A tryptophan on a β-strand marks one end of an otherwise mostly helical binding site on this target, a RelE/ParE family toxin of a type II toxin-antitoxin system from Bacteroidota. All structures and binding effects described here are computed predictions, not measurements.

Target sequence: MKIVWTSLASKSYNLIIDYLIQKWNLTIVKDFVLEVEKAMSLIYENPECFQRWEANMQYRKGHVNELVSFFYRVYEGEIVVHLFWGNYQSPKKLQKLLLNP

Starting binder: DEFEELIEFFLDFIKRTPFEFFNYIAANIVYRYYRKLKKENGSSEEIDRAYRRFLARFSEIIRERRLAQQ

Predicted starting complex, target first:
Amino acid sequence: MKIVWTSLASKSYNLIIDYLIQKWNLTIVKDFVLEVEKAMSLIYENPECFQRWEANMQYRKGHVNELVSFFYRVYEGEIVVHLFWGNYQSPKKLQKLLLNP
Amino acid sequence: DEFEELIEFFLDFIKRTPFEFFNYIAANIVYRYYRKLKKENGSSEEIDRAYRRFLARFSEIIRERRLAQQ
Repeated sequence: MKIVWTSLASKSYNLIIDYLIQKWNLTIVKDFVLEVEKAMSLIYENPECFQRWEANMQYRKGHVNELVSFFYRVYEGEIVVHLFWGNYQSPKKLQKLLLNP
Repeated sequence: DEFEELIEFFLDFIKRTPFEFFNYIAANIVYRYYRKLKKENGSSEEIDRAYRRFLARFSEIIRERRLAQQ
């Protein structure tokens, strides 16, 4: 089993990192990275540990923490992380990124 | 200082993480913070030296991990 991030996942992750660096502090950045690593470990050990996303059941909605979610799909032999999403972002933008590409 | 502490945190993280894709993710965070410091503070020999030290130690850790996989 292998975890792969799409370019959208990497870009959205970097935007969250920039947000945390700019608006918060380095302690929050360090904690966020540890929480992402924990989330990746959870799906590596059990790809189906998070619930399917009701808006599109092909995706599962994972949680990094109370403020950040991520969306992934399980394929044969790999887990593909598609997007990291902060709760501070518009729900219409979320639909645009994952439902109406 | 704060940047040196961030560097040491991510060097330790890179050594311990089971996911190799996090090596470059962690390095990118250090780079983004370095760029922020340069933009806000202008050129600083201390900031540049700290970043060069990070790059050297990062390269060493990556090489060691590759050797351990053989």

The 70-residue minibinder lays helix 1 along the target's Leu26, Lys30, Val33 and Leu34. The following loop meets target Glu37, Met40 and Tyr44, and helix 2 runs from the target's tryptophan, Trp5, past its Tyr13, Ile17 and Asp18. Each mutant is made from and compared with the working design, the best binder so far.

## Mutant 1

Changing binder phenylalanine 10 to tyrosine and arginine 32 to tyrosine greatly reduces predicted binding. Phe10 in helix 1 lay against target Val33, while Arg32 in helix 2 formed a salt bridge with target Asp18. Adding a hydroxyl at a nonpolar contact and removing a charge could both be costly, but the mutant cannot be placed reliably on the target.

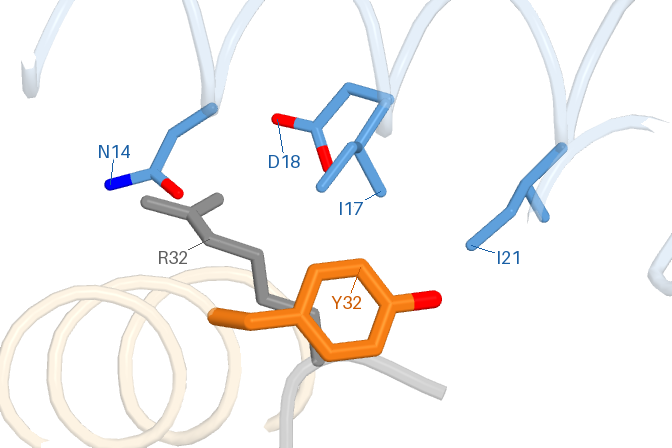
Binder arginine 32 (gray) to tyrosine (orange), with target Asn14, Ile17, Asp18 and Ile21 in blue. Here and below, any dashes link polar atoms that lie close in one sampled model; only those that persist from model to model count as bonds in the text.

## Mutant 2

With phenylalanine 9 to asparagine, phenylalanine 21 to lysine, isoleucine 25 to valine and isoleucine 29 to arginine, predicted binding is sharply reduced. No dependable complex emerges. Binder Phe21 had covered target Ile3, Trp5 and Met40, and binder Ile29 had met target Ile17, so the new charges plausibly suit these nonpolar surfaces poorly.

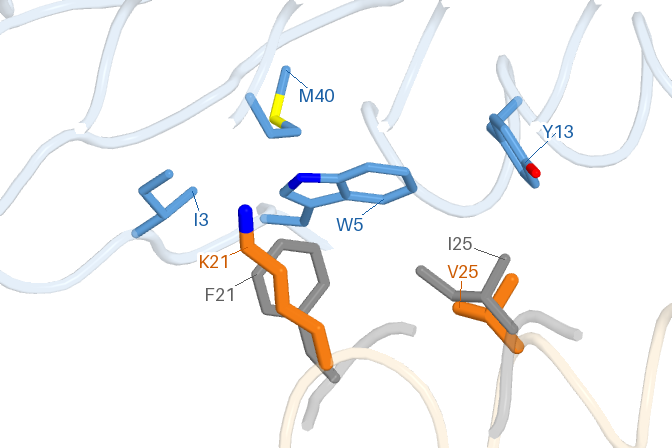
Phenylalanine 21 to lysine and isoleucine 25 to valine, laid onto the earlier pose beside target Ile3, Trp5, Tyr13 and Met40.

## Mutant 3

Glutamate 2 to phenylalanine, phenylalanine 9 to glutamine, phenylalanine 21 to tyrosine and isoleucine 29 to methionine together leave predicted binding much reduced. Binder Phe9 had rested on target Lys30 and Leu34. Making positions 9 and 21 more polar may weaken their packing, though the model is too uncertain to show it.

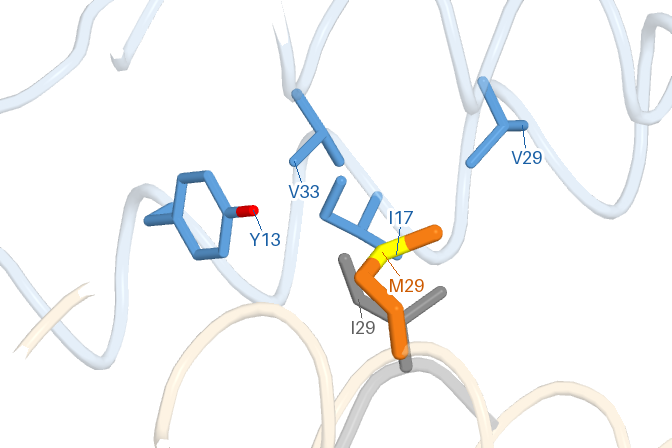
Isoleucine 29 to methionine, near target Tyr13, Ile17, Val29 and Val33.

## Mutant 4

The changes are phenylalanine 22 to leucine and arginine 65 to lysine, and predicted binding is greatly improved. Early in helix 2, Phe22 touched target Val36, Glu37 and Met40; leucine keeps Glu37 and reaches target Trp5. Binder Ile29 also gains target Tyr13, while binder Phe19 loses target Ile3.

Position 65, in helix 3, makes no lasting target contact with either side chain, so leucine is the likelier cause. Its smaller bulk may let helix 2 settle more comfortably. This mutant becomes the working design.

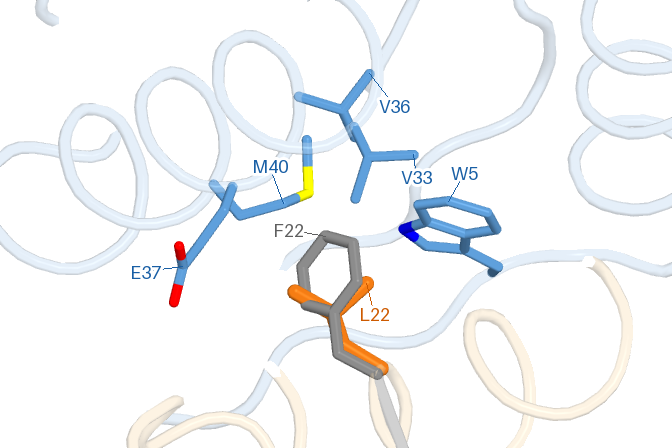
Phenylalanine 22 to leucine, among target Trp5, Val36, Glu37 and Met40.

## Mutant 5

Returning leucine 22 to phenylalanine while changing isoleucine 29 to methionine strongly reduces predicted binding. Phe22 resumes its old contacts and gives up target Trp5. Binder Met29 keeps target Ile17 but trades the target's Tyr13 for its Ile21 and Val29. The result supports a preference for leucine at 22, although methionine may share the blame.

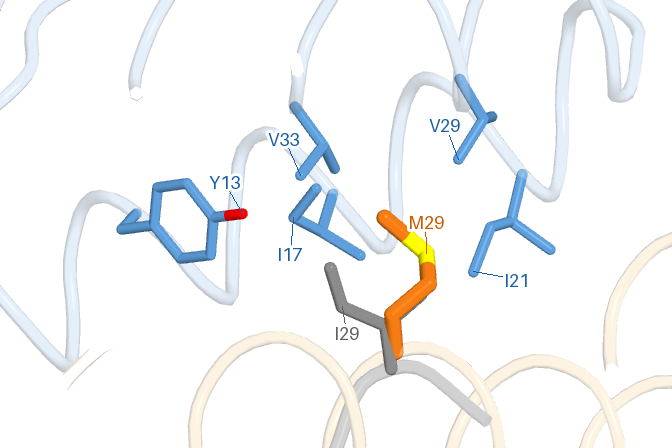
Isoleucine 29 to methionine, with target Tyr13, Ile17, Ile21 and Val29.

## Mutant 6

This mutant combines phenylalanine 9 to leucine, phenylalanine 13 to methionine, phenylalanine 21 to histidine and arginine 32 to isoleucine. Predicted binding is greatly reduced, with no trustworthy placement. Binder Phe13 had spanned target Val33, Leu34 and Glu37, and replacing three phenyl rings at once probably sacrifices too much hydrophobic packing.

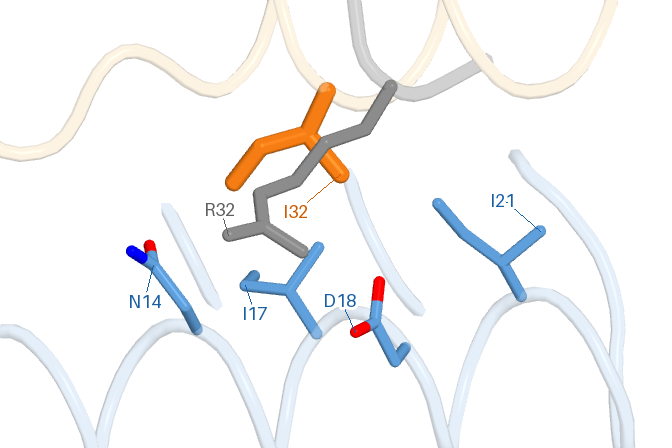
Arginine 32 to isoleucine, facing target Asn14, Ile17, Asp18 and Ile21.

## Mutant 7

After phenylalanine 9 to glutamate, arginine 16 to lysine, phenylalanine 21 to leucine and arginine 32 to leucine, predicted binding is severely reduced. In the working design, Arg16 at the end of helix 1 pairs with target Glu37. The new contacts are uncertain, but lysine at least retains that charge, whereas glutamate seems a poor partner for target Leu34.

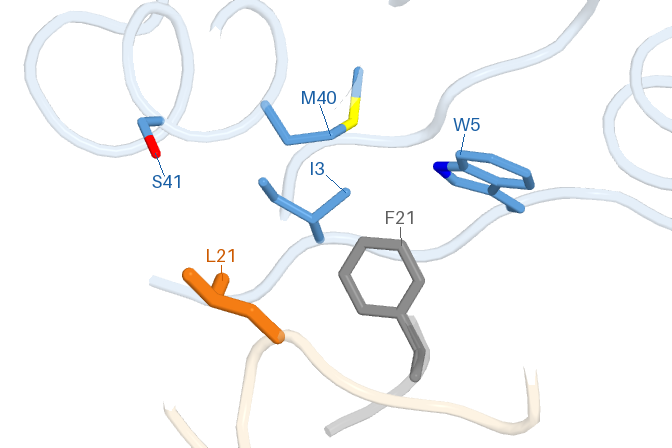
Phenylalanine 21 to leucine, superimposed on the earlier pose with target Ile3, Trp5, Met40 and Ser41.

## Mutant 8

Threonine 17 to lysine, phenylalanine 21 to methionine, isoleucine 25 to serine and isoleucine 29 to phenylalanine reduce predicted binding by a wide margin. The binder loop's Thr17 had hydrogen-bonded to target Glu37, and binder Ile25 had touched target Trp5 and Tyr13. Reshaping three successive turns of helix 2 may spoil its fit, but there is no reliable structure to check.

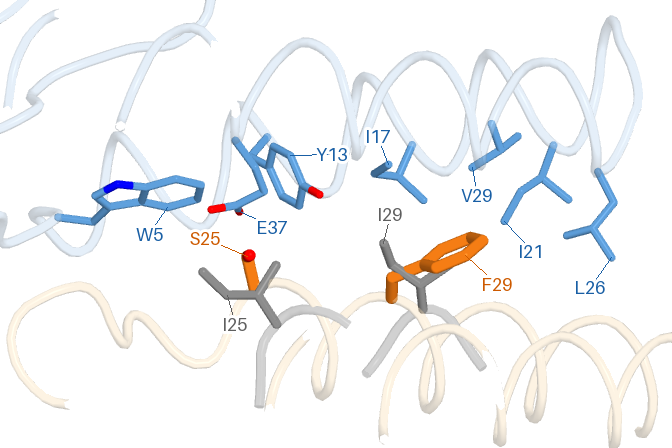
Isoleucine 29 to phenylalanine and isoleucine 25 to serine, near target Trp5, Tyr13, Ile17 and Val29.

## Mutant 9

Pairing glutamate 5 to glutamine with leucine 22 to valine greatly reduces predicted binding and leaves the binder's placement unclear. Binder Glu5 only grazed target Lys30, so suspicion falls on position 22. Valine is shorter than leucine and less favorable in a helix, and may fail to reach target Trp5.

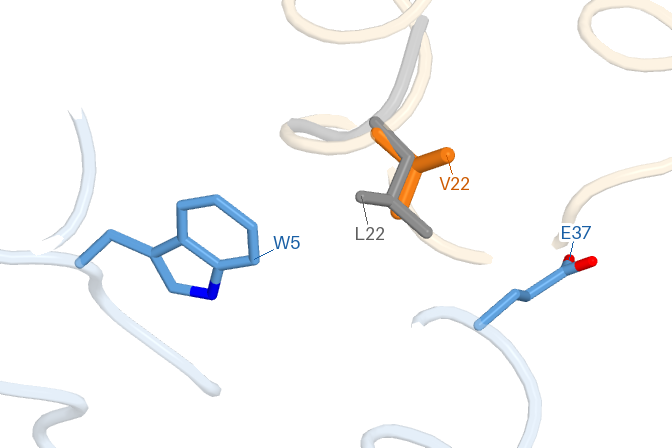
Leucine 22 to valine, beside target Trp5 and Glu37.

## Mutant 10

With glutamate 2 to proline and phenylalanine 9 to tryptophan, predicted binding is much reduced. Proline barely reaches target Leu26, while the larger ring adds target Val33. The binder shifts: its Phe10 loses that valine, and its Arg16 and Thr17 lose their bonds to target Glu37. The tryptophan may win its extra contact by displacing its neighbors.

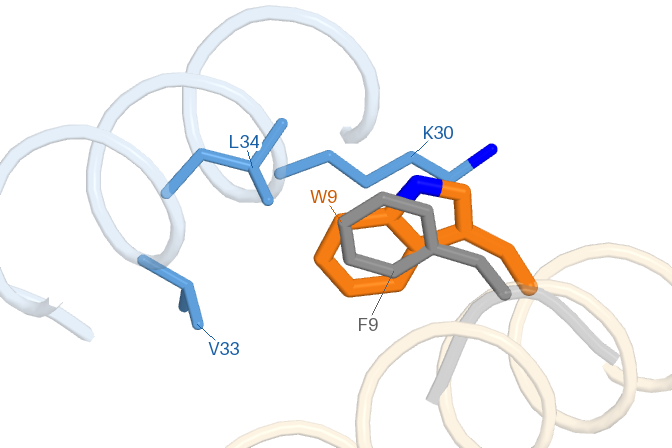
Phenylalanine 9 to tryptophan, against target Lys30, Val33 and Leu34.

## Mutant 11

Changing phenylalanine 19 to aspartate and phenylalanine 21 to tryptophan sharply reduces predicted binding. From the loop, Phe19 covered target Glu37, Met40, Ser41 and Tyr44; aspartate holds none of them and may be repelled by the glutamate. Binder Trp21 retains only target Trp5, and binder Thr17 loses its hydrogen bond.

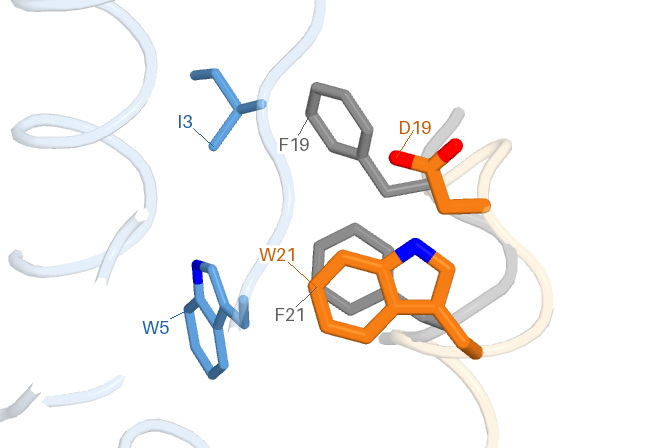
Phenylalanine 19 to aspartate and phenylalanine 21 to tryptophan, with the old binder laid onto the new pose near target Ile3 and Trp5.

## Mutant 12

Here glutamate 2 to aspartate accompanies phenylalanine 21 to tryptophan, and predicted binding is strongly reduced. The shorter aspartate only skims target Leu26. Tryptophan keeps the old ring's partners, but binder Leu22 loses target Trp5 and binder Ile29 loses target Tyr13, suggesting that the added bulk disturbs the seating of helix 2.

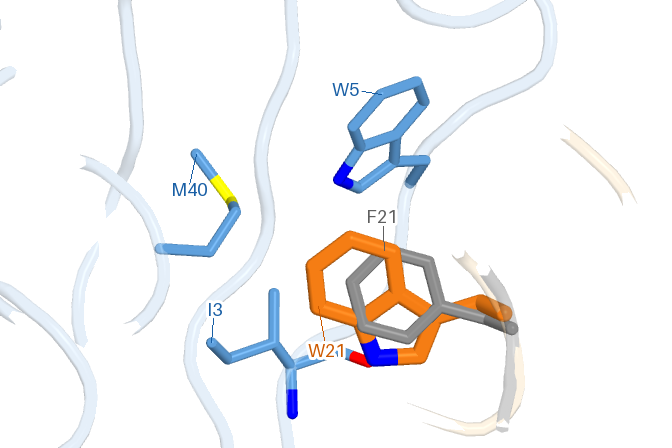
Phenylalanine 21 to tryptophan, with target Ile3, Trp5 and Met40.

## Mutant 13

Arginine 16 to lysine, threonine 17 to arginine, proline 18 to lysine and phenylalanine 21 to tryptophan greatly reduce predicted binding. Binder Arg17 takes over the salt bridge to target Glu37, but binder Phe19 loses that glutamate and target Met40. Binder Leu22 again parts from target Trp5. Keeping a charge pair apparently cannot make up for disturbed packing.

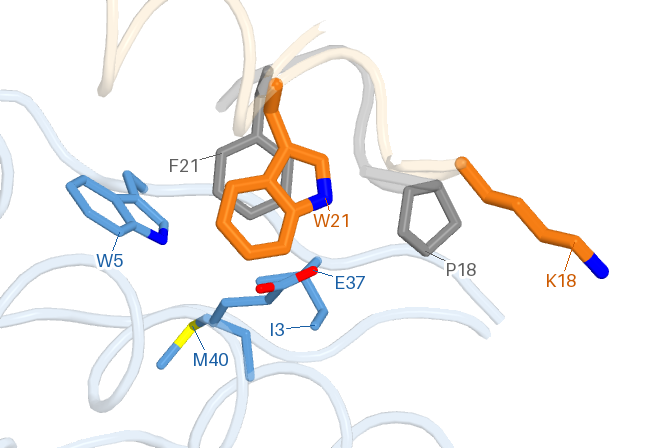
Phenylalanine 21 to tryptophan and proline 18 to lysine, near target Ile3, Trp5, Glu37 and Met40.

## Mutant 14

The changes are leucine 6 to valine, phenylalanine 21 to serine, asparagine 28 to serine and arginine 32 to histidine; predicted binding is severely reduced. Binder Val6 loses target Lys30, and binder Ser21 keeps only target Trp5. Binder Ser28 and His32 hydrogen-bond to target Asn14 and Asp18 respectively, seemingly too little to offset the lost packing and salt bridge.

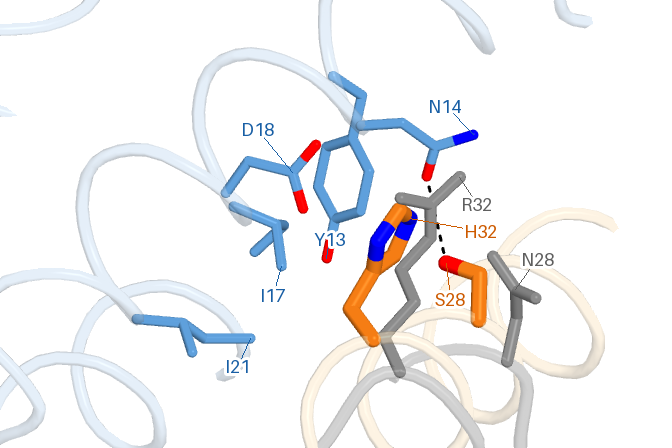
Arginine 32 to histidine and asparagine 28 to serine, facing target Asn14, Ile17 and Asp18.

## Mutant 15

Arginine 16 to tyrosine with tyrosine 33 to tryptophan leaves predicted binding essentially unchanged. The salt bridge to target Glu37 disappears, but Trp33 in helix 2 touches target Val29 as well as Ile21 and Leu26, and binder Glu5 pairs with target Lys30. Gains and losses may cancel. Neither change is kept.

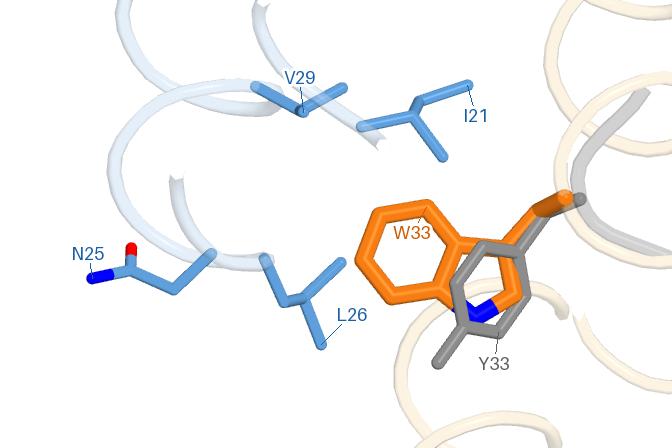
Tyrosine 33 to tryptophan, among target Ile21, Asn25, Leu26 and Val29.

## Mutant 16

With glutamate 2 to proline, phenylalanine 10 to valine, proline 18 to glutamine and isoleucine 25 to alanine, predicted binding is improved. Binder Val10 lets go of target Val33, which binder Phe9 picks up. Binder Ala25 keeps target Tyr13 but not Trp5, while the new proline and glutamine only brush the target.

The contacts do not readily explain the gain. Smaller side chains at 10 and 25 might ease crowding, but no single change can be credited. All four enter the working design.

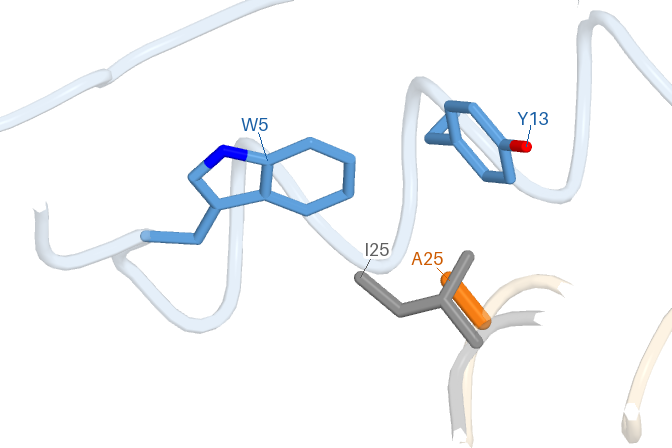
Isoleucine 25 to alanine, beside target Trp5 and Tyr13.

## Mutant 17

After phenylalanine 21 to valine and arginine 32 to leucine, predicted binding is about unchanged. Valine holds only target Trp5, but binder Leu22 now reaches target Met40. Binder Leu32 exchanges the salt bridge to target Asp18 for contact with target Ile17. Nonpolar packing may compensate, so neither original residue seems indispensable in this background. The working design stays as it is.

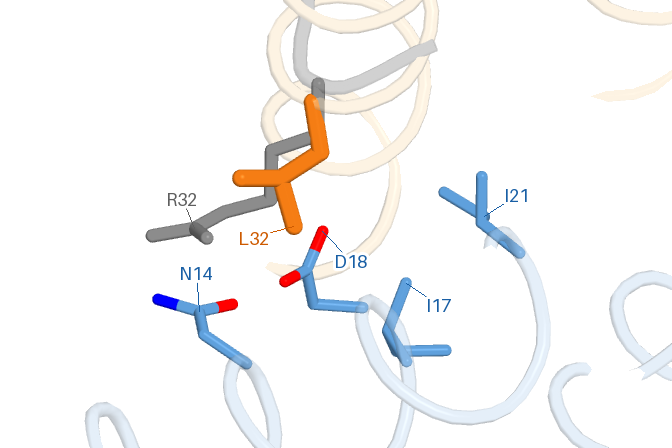
Arginine 32 to leucine, near target Asn14, Ile17, Asp18 and Ile21.

## Mutant 18

Leucine 6 to lysine and arginine 32 to phenylalanine greatly reduce predicted binding. Lysine still touches target Leu26, and the new ring lies on target Asn14, Ile17 and Ile21. However, the salt bridge to target Asp18 is gone and binder Phe9 loses target Leu34. New contacts elsewhere, including binder Ile29 with target Val29 and Val33, apparently do not compensate.

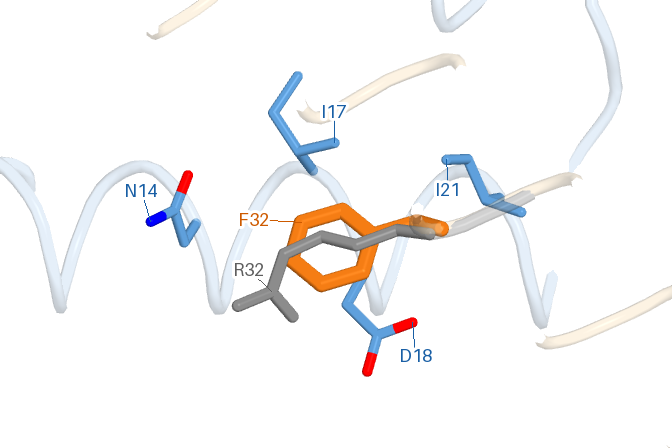
Arginine 32 to phenylalanine, with target Asn14, Ile17, Asp18 and Ile21.

## Mutant 19

When arginine 16 to tyrosine is combined with arginine 32 to asparagine, predicted binding is reduced. Tyrosine makes no stable target contact, and asparagine offers only a hydrogen bond to target Asp18. The likely cost is the loss of both salt bridges with no new packing in return.

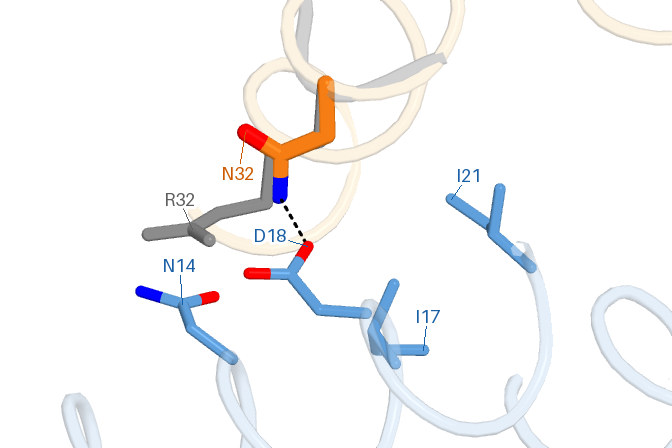
Arginine 32 to asparagine, facing target Asn14, Ile17, Asp18 and Ile21.

## What the target wants

The best design is mutant 16, whose predicted binding is greatly improved over the start. It carries glutamate 2 to proline, phenylalanine 10 to valine, proline 18 to glutamine, phenylalanine 22 to leucine, isoleucine 25 to alanine and arginine 65 to lysine.

Final binder: DPFEELIEFVLDFIKRTQFEFLNYAAANIVYRYYRKLKKENGSSEEIDRAYRRFLARFSEIIREKRLAQQ

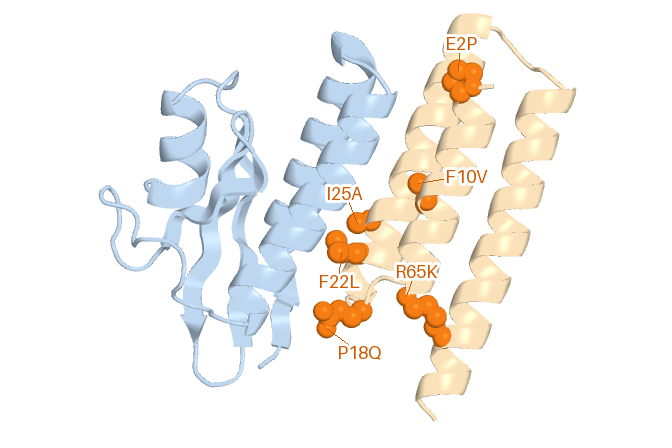
The final complex, with the target pale blue, the binder pale orange and side chains that differ from the start as orange spheres.

The predictions favor a hydrophobic face with carefully sized side chains, though every preference is inferred from combined changes. Binder Phe9 and Phe13 cover target Val33 and Leu34, and binder Phe19 covers target Met40 and Tyr44. On helix 2, leucine is favored at 22 and phenylalanine serves at 21, both against target Trp5. Alanine suffices at 25, isoleucine at 29 meets target Ile17, and an aromatic ring at 33 meets target Ile21 and Leu26.

Around this core, the predictions favor partners for the target's acids: binder Arg16 and Thr17 for Glu37, and binder Arg32 for Asp18. Losing either arginine is tolerated only in mutants that gain other contacts. They disfavor tryptophan at 9 or 21, phenylalanine or valine at 22, and polar or charged replacements at 9, 19, 21 and 29.